Interviewer: The target is a LysR substrate binding domain protein from Streptomyces.

Target sequence: MEVATSWLPVREPDLTVGPAVAIEPLVLMVAADHPLTTRDRVSMEDLADWQLPHSAAPIPEYWQQTLVPTHTPGGRPIRRGPKVSTIQEVAAVVAAGEAICLIHGDAAQYYQWPGLRYLRPYDAPLGTWVLIWPTAGETDLVQALAQAARDAGPHSR

Starting minibinder: SLLNEYLKLKVKFLIELSKAHPPFSSKDFRVFVKLPKKAEKGLVEEVKDLLDVPREYYKDSKGINKELYKELMRLLKEMQKIAKKLAEEEEKKQ

Here is the predicted structure of the unmutated complex.
Amino acid sequence: MEVATSWLPVREPDLTVGPAVAIEPLVLMVAADHPLTTRDRVSMEDLADWQLPHSAAPIPEYWQQTLVPTHTPGGRPIRRGPKVSTIQEVAAVVAAGEAICLIHGDAAQYYQWPGLRYLRPYDAPLGTWVLIWPTAGETDLVQALAQAARDAGPHSR
Amino acid sequence: SLLNEYLKLKVKFLIELSKAHPPFSSKDFRVFVKLPKKAEKGLVEEVKDLLDVPREYYKDSKGINKELYKELMRLLKEMQKIAKKLAEEEEKKQ
């Protein structure tokens, strides 16, 4: 029997989507000396002027687009540049100024390396984290975990 | 209740663990943690099994940083304390 947390959307038909456990805005990882760091504010529209890293792994496209959108809110295309397999590779290409990257804001606290800086686009979308589990594997223990999550409510920043 | 406290820590552990698997990972894009079936394992044994998860990931993935590893282990230690208290309370009822 298995359970996980995941951000939305979840489109696999054999998974049950449980309660929200965290809600937080996305943030933008850039090089510490990136031109965007000199701006009073940044927008999701700015992504059209830079490249984003994208996964070397075969992950579903709808899932990749949650952090690697193909267009800005205004409809401008966003370029995909370096292929990456790990957060260390992401950090390397971003610190070198080759790309900028969206990540979940709460995760950024664990990736505070000297060559990186995090910016908050004023129009950043929210990431919603949920419990998920295989529908066929649902048990009383999974339901008790889900109820504890509902009782606690989602964490937010 | 102690059980509710344990389950809330487990939710937090699952949230933090998902940060070890960024969307660019090639292994599993979603992390699943096994829960004990109703009658097969107690919570003390569950925590013992869970202690290996951050250790294996930290060892296999050069991606998990030291602060995330510390937090995962802290949560499991808190869960372990509660699981042991729950097991002791169950034994006294017998």

All structures and binding outcomes here are computed predictions, not measurements.

What does the binder mutation Pro36Phe do?

Designer: Pro36, in a loop, rests against target Leu141. The mutant is predicted to bind worse. Phenylalanine only grazes Leu141, and binder Leu14, Arg30 and Phe32 lose some packing, so proline may help shape the loop.

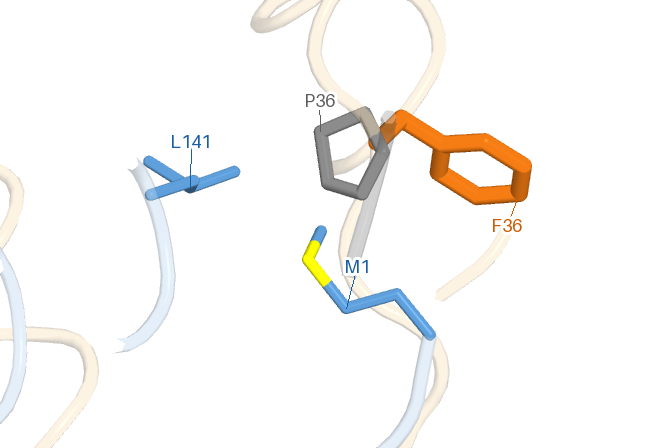
Pro36Phe near target Met1 and Leu141, with the old side chain gray, the new one orange and target residues blue. The close-ups each come from a single predicted structure, whose polar contacts are dashed; the discussion ignores those that don't recur across predictions.

Interviewer: What about Pro22Gln?

Designer: This loop proline lies against target Ile87. Predicted binding is essentially unchanged. Glutamine keeps that contact, apparently adding nothing, so the starting design stays.

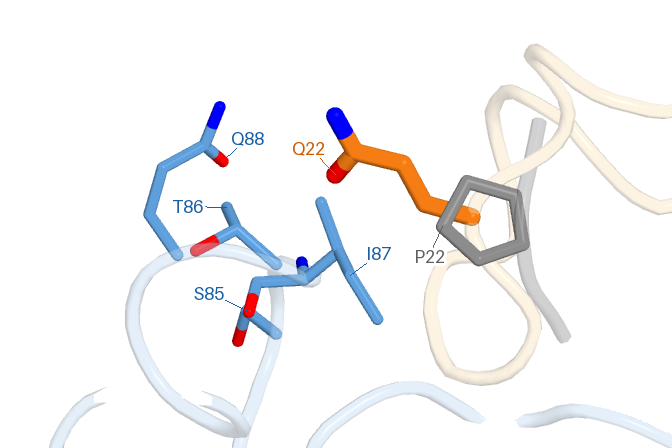
Pro22Gln beside target Thr86, Ile87 and Gln88.

Interviewer: And Val11Gln, in the first helix?

Designer: Val11 sits among target Val21, Leu145 and Ala149. The mutation is predicted to destabilize the complex. Glutamine loses Leu145, as does binder Lys10; a polar amide probably suits this greasy patch poorly.

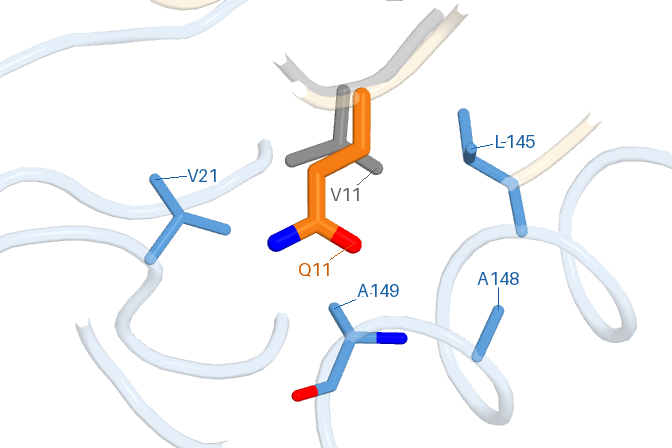
Val11Gln among target Val21, Leu145 and Ala149.

Interviewer: How do Ser18Ile, Pro23Leu and Ser26Tyr fare together?

Designer: Ser18 touches target Trp129, Pro23 meets target Trp7 and Leu67, and Ser26 skims the surface. Predicted binding stays about level. Ile18 adds target Thr5, and Tyr26 hydrogen-bonds to target Glu12 and meets Ile59, Pro60 and Trp63. Leu23 trades proline's partners for target Ile103, so gains and losses may cancel. None is kept.

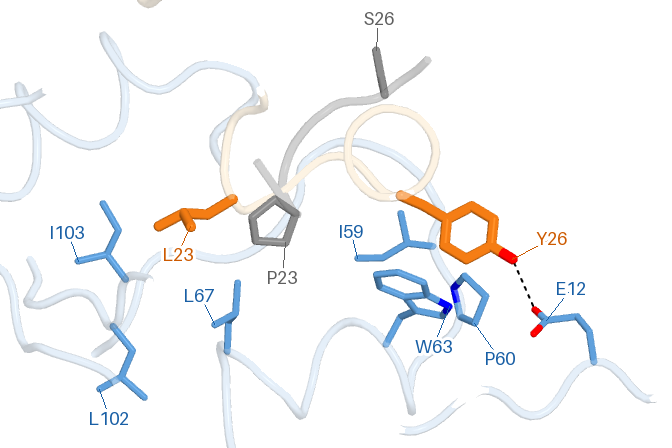
Pro23Leu and Ser26Tyr with target Glu12, Trp63, Leu67 and Ile103.

Interviewer: What happens with Phe29Tyr?

Designer: Loop residue Phe29 leans on target Ile59, Pro60 and Trp63. The mutant is predicted to bind about equally and is set aside. Its ring retains Pro60 and Trp63, while the hydroxyl finds no evident partner.

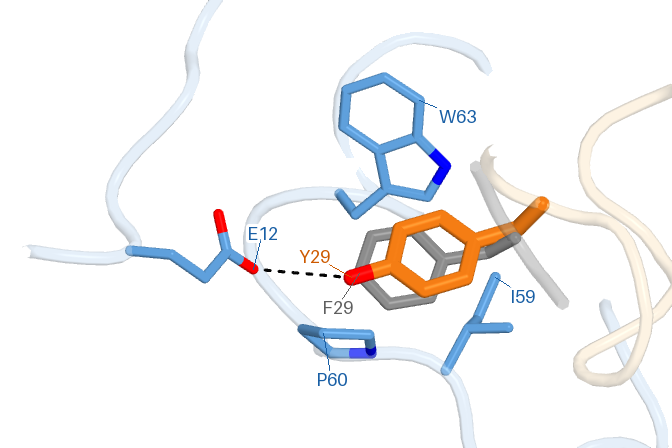
Phe29Tyr against target Ile59, Pro60 and Trp63.

Interviewer: And Leu7Val, Ala20Gly and Phe24Ile?

Designer: Leu7 contacts target Ala144 and Leu145, Ala20 brushes target Tyr111, and Phe24 nestles among target His54, Ser55, Val68, Val84, Val90 and Cys101. The combination is predicted to impair binding. Ile24 keeps only Val90, and Val7 shifts to target Ala148. The smaller side chains probably leave gaps, though no single mutation can be blamed.

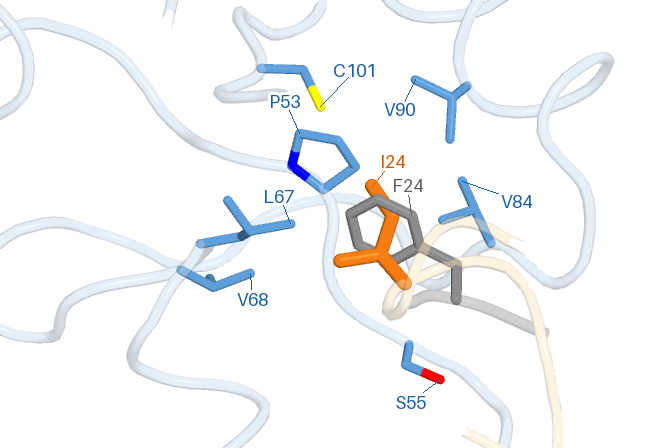
Phe24Ile among target Val68, Val84, Val90 and Cys101.

Interviewer: What of Val11Phe, Phe24Val and Phe29Gln?

Designer: The original residues occupy hydrophobic patches around target Leu145, Val90 and Trp63, respectively. This mutant is predicted to bind far worse. No reliable arrangement of the complex emerges, so crowding at binder position 11 and lost aromatic packing are only guesses.

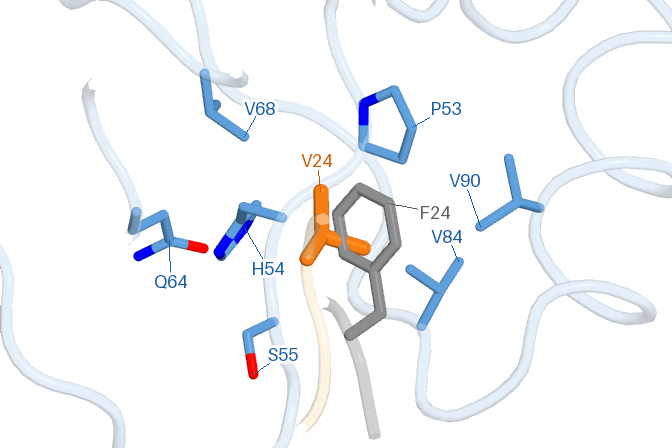
Phe24Val with target His54, Val68 and Val90.

Interviewer: How about Lys19Ile, Pro22Met and Arg30Phe?

Designer: Lys19 and Arg30 form salt bridges with target Asp106 and Glu12, respectively, and Pro22 touches target Ile87. Together the mutations are predicted to destabilize the complex. All the replacements still pack, but the bridges vanish, along with hydrogen bonds to target Tyr111 and Ser6. Those polar losses may be responsible.

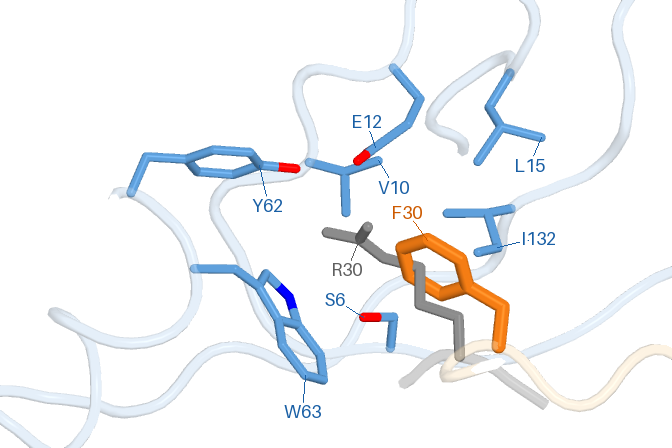
Arg30Phe near target Ser6, Glu12 and Ile132.

Interviewer: What does Lys8Gln do?

Designer: Lys8, in the first helix, contacts target Ala152. Glutamine is predicted to improve binding. It touches target Ala148 as well, and a shorter, neutral side chain plausibly suits these alanines. This becomes the best design so far.

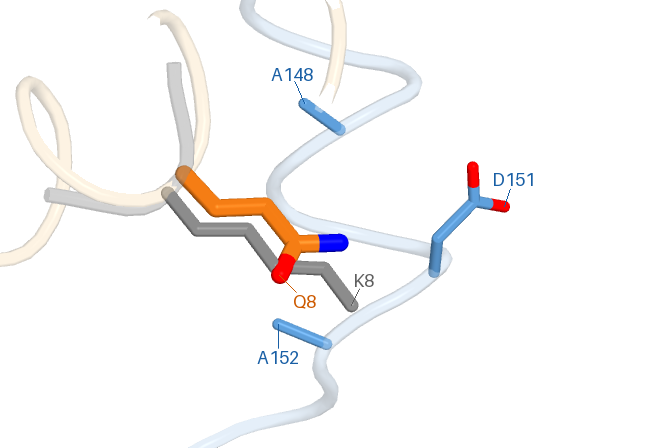
Lys8Gln beside target Ala148, Asp151 and Ala152.

Interviewer: On that background, what about Leu3Ile, Phe32Gln and Lys34Glu?

Designer: Leu3 and Lys34 hardly reach the target, whereas Phe32 lies against target Glu2, Val3, Ala4, Leu15, Ile132 and Pro134. The set is predicted to impair binding severely. Gln32 merely brushes target Met1 and Ala4. Losing the ring is the likeliest cause, although it is not isolated.

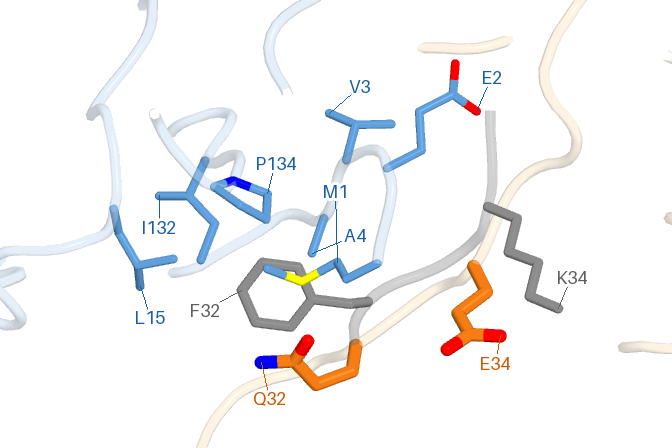
Phe32Gln and Lys34Glu with target Met1, Ala4, Leu15 and Ile132.

Interviewer: And Leu7Phe, Val31Asn and Leu35Met?

Designer: Leu7 now meets target Leu141, Ala144 and Leu145, and Val31 is peripheral. Leu35 touches target Leu141 and Val142, with a backbone hydrogen bond to Met1. These mutations are predicted to stabilize the complex, and all carry forward. Phe7 and Asn31 keep the same neighbors, while Met35 adds packing with target Met1, Val3 and Leu145. Fuller coverage of this hydrophobic surface may explain the gain.

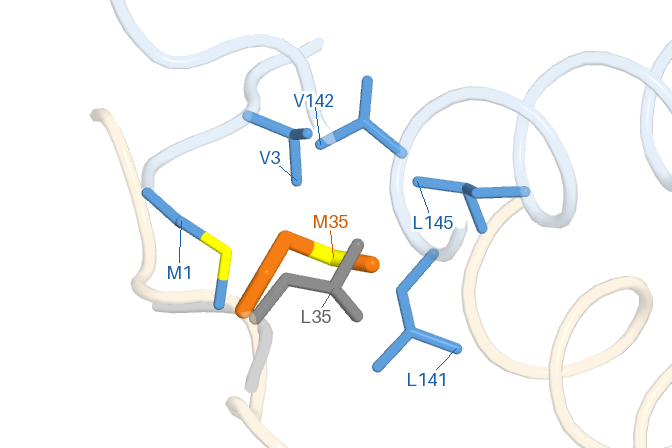
Leu35Met among target Met1, Val3, Val142 and Leu145.

Interviewer: What comes of Lys34Arg, Pro36Glu and Ile64Glu?

Designer: These loop residues make only glancing contacts, near target Met1, Leu141 and Gln88. The mutant is predicted to bind much worse than the best design so far. Glu64 gains a hydrogen bond to Gln88, but binder Arg30 loses those to target Ser6 and Tyr62. The local contacts don't explain so large a drop.

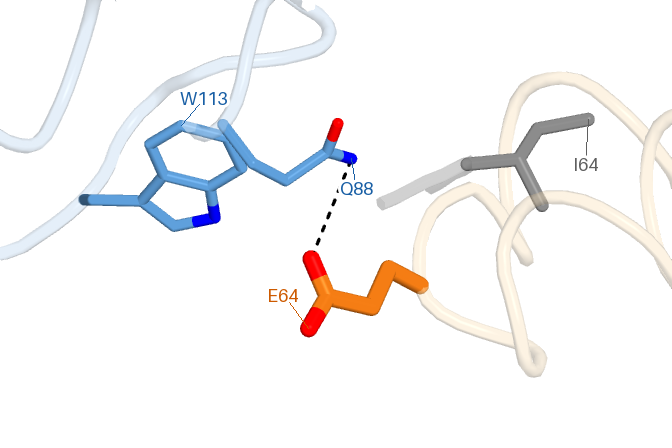
Ile64Glu near target Gln88 and Trp113, with the old binder overlaid on the new pose.

Interviewer: How do Lys12Arg, Phe32Trp and Lys38Asp fare?

Designer: Lys12 has no lasting contact, Phe32 occupies the site around target Leu15, Ile132 and Pro134, and Lys38 grazes target Leu141. This mutant is predicted to bind better and becomes the best design so far. Trp32 keeps phenylalanine's partners and adds target Trp133, while the others gain nothing visible. The larger ring may fit more fully, but the accompanying mutations could contribute.

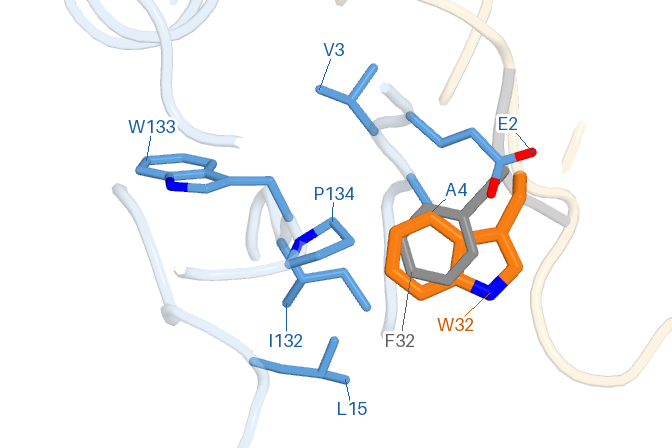
Phe32Trp against target Leu15, Ile132, Trp133 and Pro134.

Interviewer: What about Arg30Leu, Asp38Glu and Leu68Ala?

Designer: Arg30 bridges to target Glu12 and hydrogen-bonds to Ser6 and Tyr62. Asp38 skims target Leu141, and Leu68, in the third helix, rests on target Tyr110. The mutations are predicted to destabilize the complex greatly. Ala68 still meets Tyr110, but Leu30 and Glu38 disengage and the binder shifts, perhaps because position 30 no longer anchors its loop.

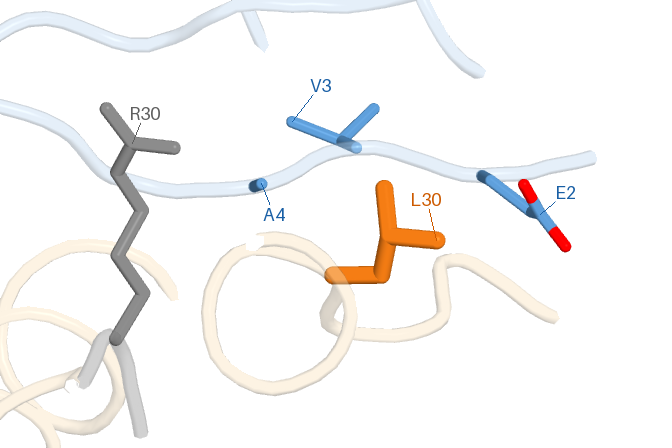
Arg30Leu with target Glu2, Val3 and Ala4, with the old binder overlaid on the new pose.

Interviewer: And Ile15His, Lys27Ser and Arg30Phe?

Designer: Ile15 touches target Val21, Lys27 has no steady partner, and Arg30 holds that same polar network. Predicted binding barely moves, so nothing carries forward. Phe30 lies against target Ser6, Leu15, Trp63 and Ile132, while His15 adds target Ala22, Trp129 and a hydrogen bond to Asp106. These gains may offset the lost arginine.

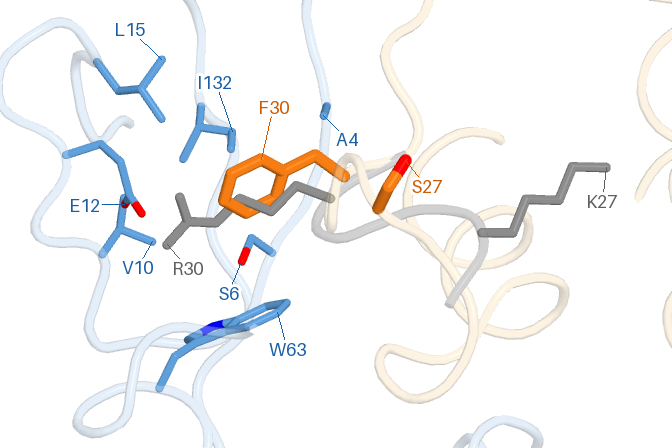
Arg30Phe and Lys27Ser with target Glu12, Leu15, Trp63 and Ile132.

Interviewer: What does Phe7Ser do?

Designer: Phe7 covers Leu141, Ala144 and Leu145 on a target helix. Serine is predicted to impair binding sharply. It reaches only Leu145, and binder Asn4 loses its packing with target Ala148. This lone mutation suggests that position 7 needs hydrophobic bulk.

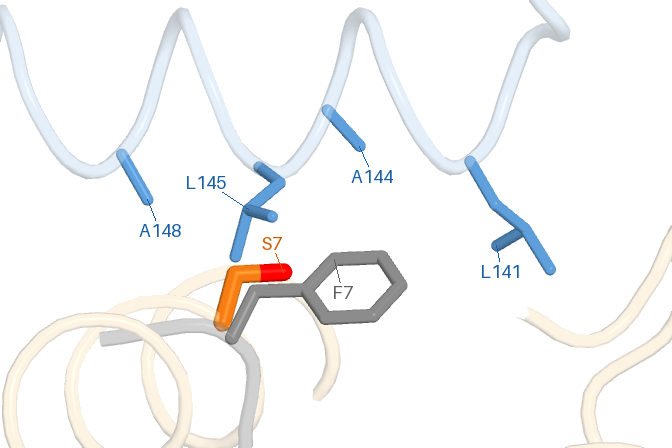
Phe7Ser facing target Leu141, Ala144 and Leu145.

Interviewer: How about Arg12Tyr, Ala20Leu and Ser26Glu?

Designer: Arg12 lacks a stable contact, while Ala20 and Ser26 just brush target Tyr111 and Ala57. The mutant is predicted to bind far worse. The replacements scarcely engage, yet binder Phe24 loses target Val68 and Cys101, and binder Lys19 loses target Ala107. The harm may be indirect, through a displaced loop.

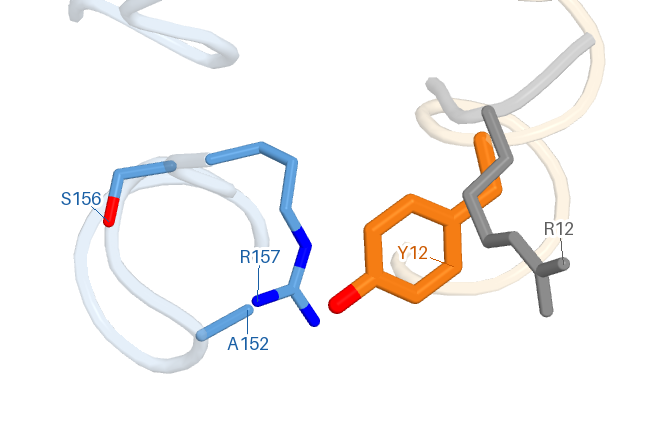
Arg12Tyr near target Ala152, Ser156 and Arg157.

Interviewer: And Lys19Leu, Ala39Tyr and Ile64Met?

Designer: Lys19 pairs with target Asp106 and lies along Ala107 and Tyr110. Ala39 grazes target Leu141, and Ile64 has no steady partner. The combination is predicted to destabilize the complex. Leu19 adds target Trp129 and Tyr39 settles against Leu141, but the salt bridge disappears, as does binder Arg30's hydrogen bond to target Tyr62. The extra packing apparently fails to compensate.

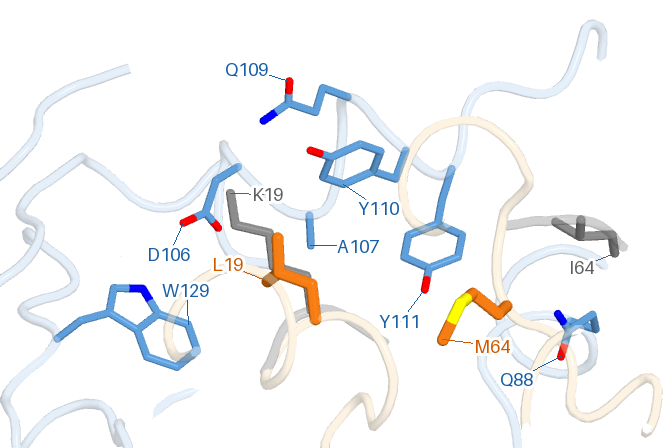
Lys19Leu and Ile64Met with target Gln88, Asp106, Tyr110 and Trp129.

Interviewer: Which design is best overall?

Designer: The one carrying Leu7Phe, Lys8Gln, Lys12Arg, Val31Asn, Phe32Trp, Leu35Met and Lys38Asp. It is predicted to bind far better than the start, with a confidently modelled interface.

Final sequence: SLLNEYFQLKVRFLIELSKAHPPFSSKDFRNWVKMPKDAEKGLVEEVKDLLDVPREYYKDSKGINKELYKELMRLLKEMQKIAKKLAEEEEKKQ

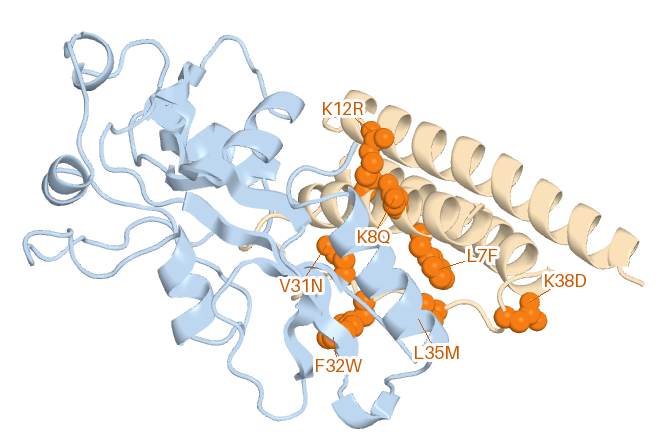
The final complex, with the target pale blue, the binder pale orange and side chains that differ from the start as orange spheres.

Interviewer: What does this target want from a binder?

Designer: The predictions favor hydrophobic coverage around target Leu141 and Leu145: a bulky residue at binder position 7, valine at 11 and, as part of a group of mutations, methionine at 35. Nearby, they prefer glutamine to lysine at 8. In the binder's long loop, they favor aromatic rings at 24, 29 and 32 and proline at 36, while the backbone at 33 and 35 pairs with target Val3 and Met1.

They also favor keeping binder Lys19 opposite target Asp106, and position 30 engaged, through arginine or possibly phenylalanine with supporting mutations. They disfavor serine at 7, glutamine at 11 and loss of the rings at 24 or 32, although the evidence at 19, 24, 30 and 32 comes only from combined mutations. Even peripheral positions need care, since changing several together can greatly impair predicted binding.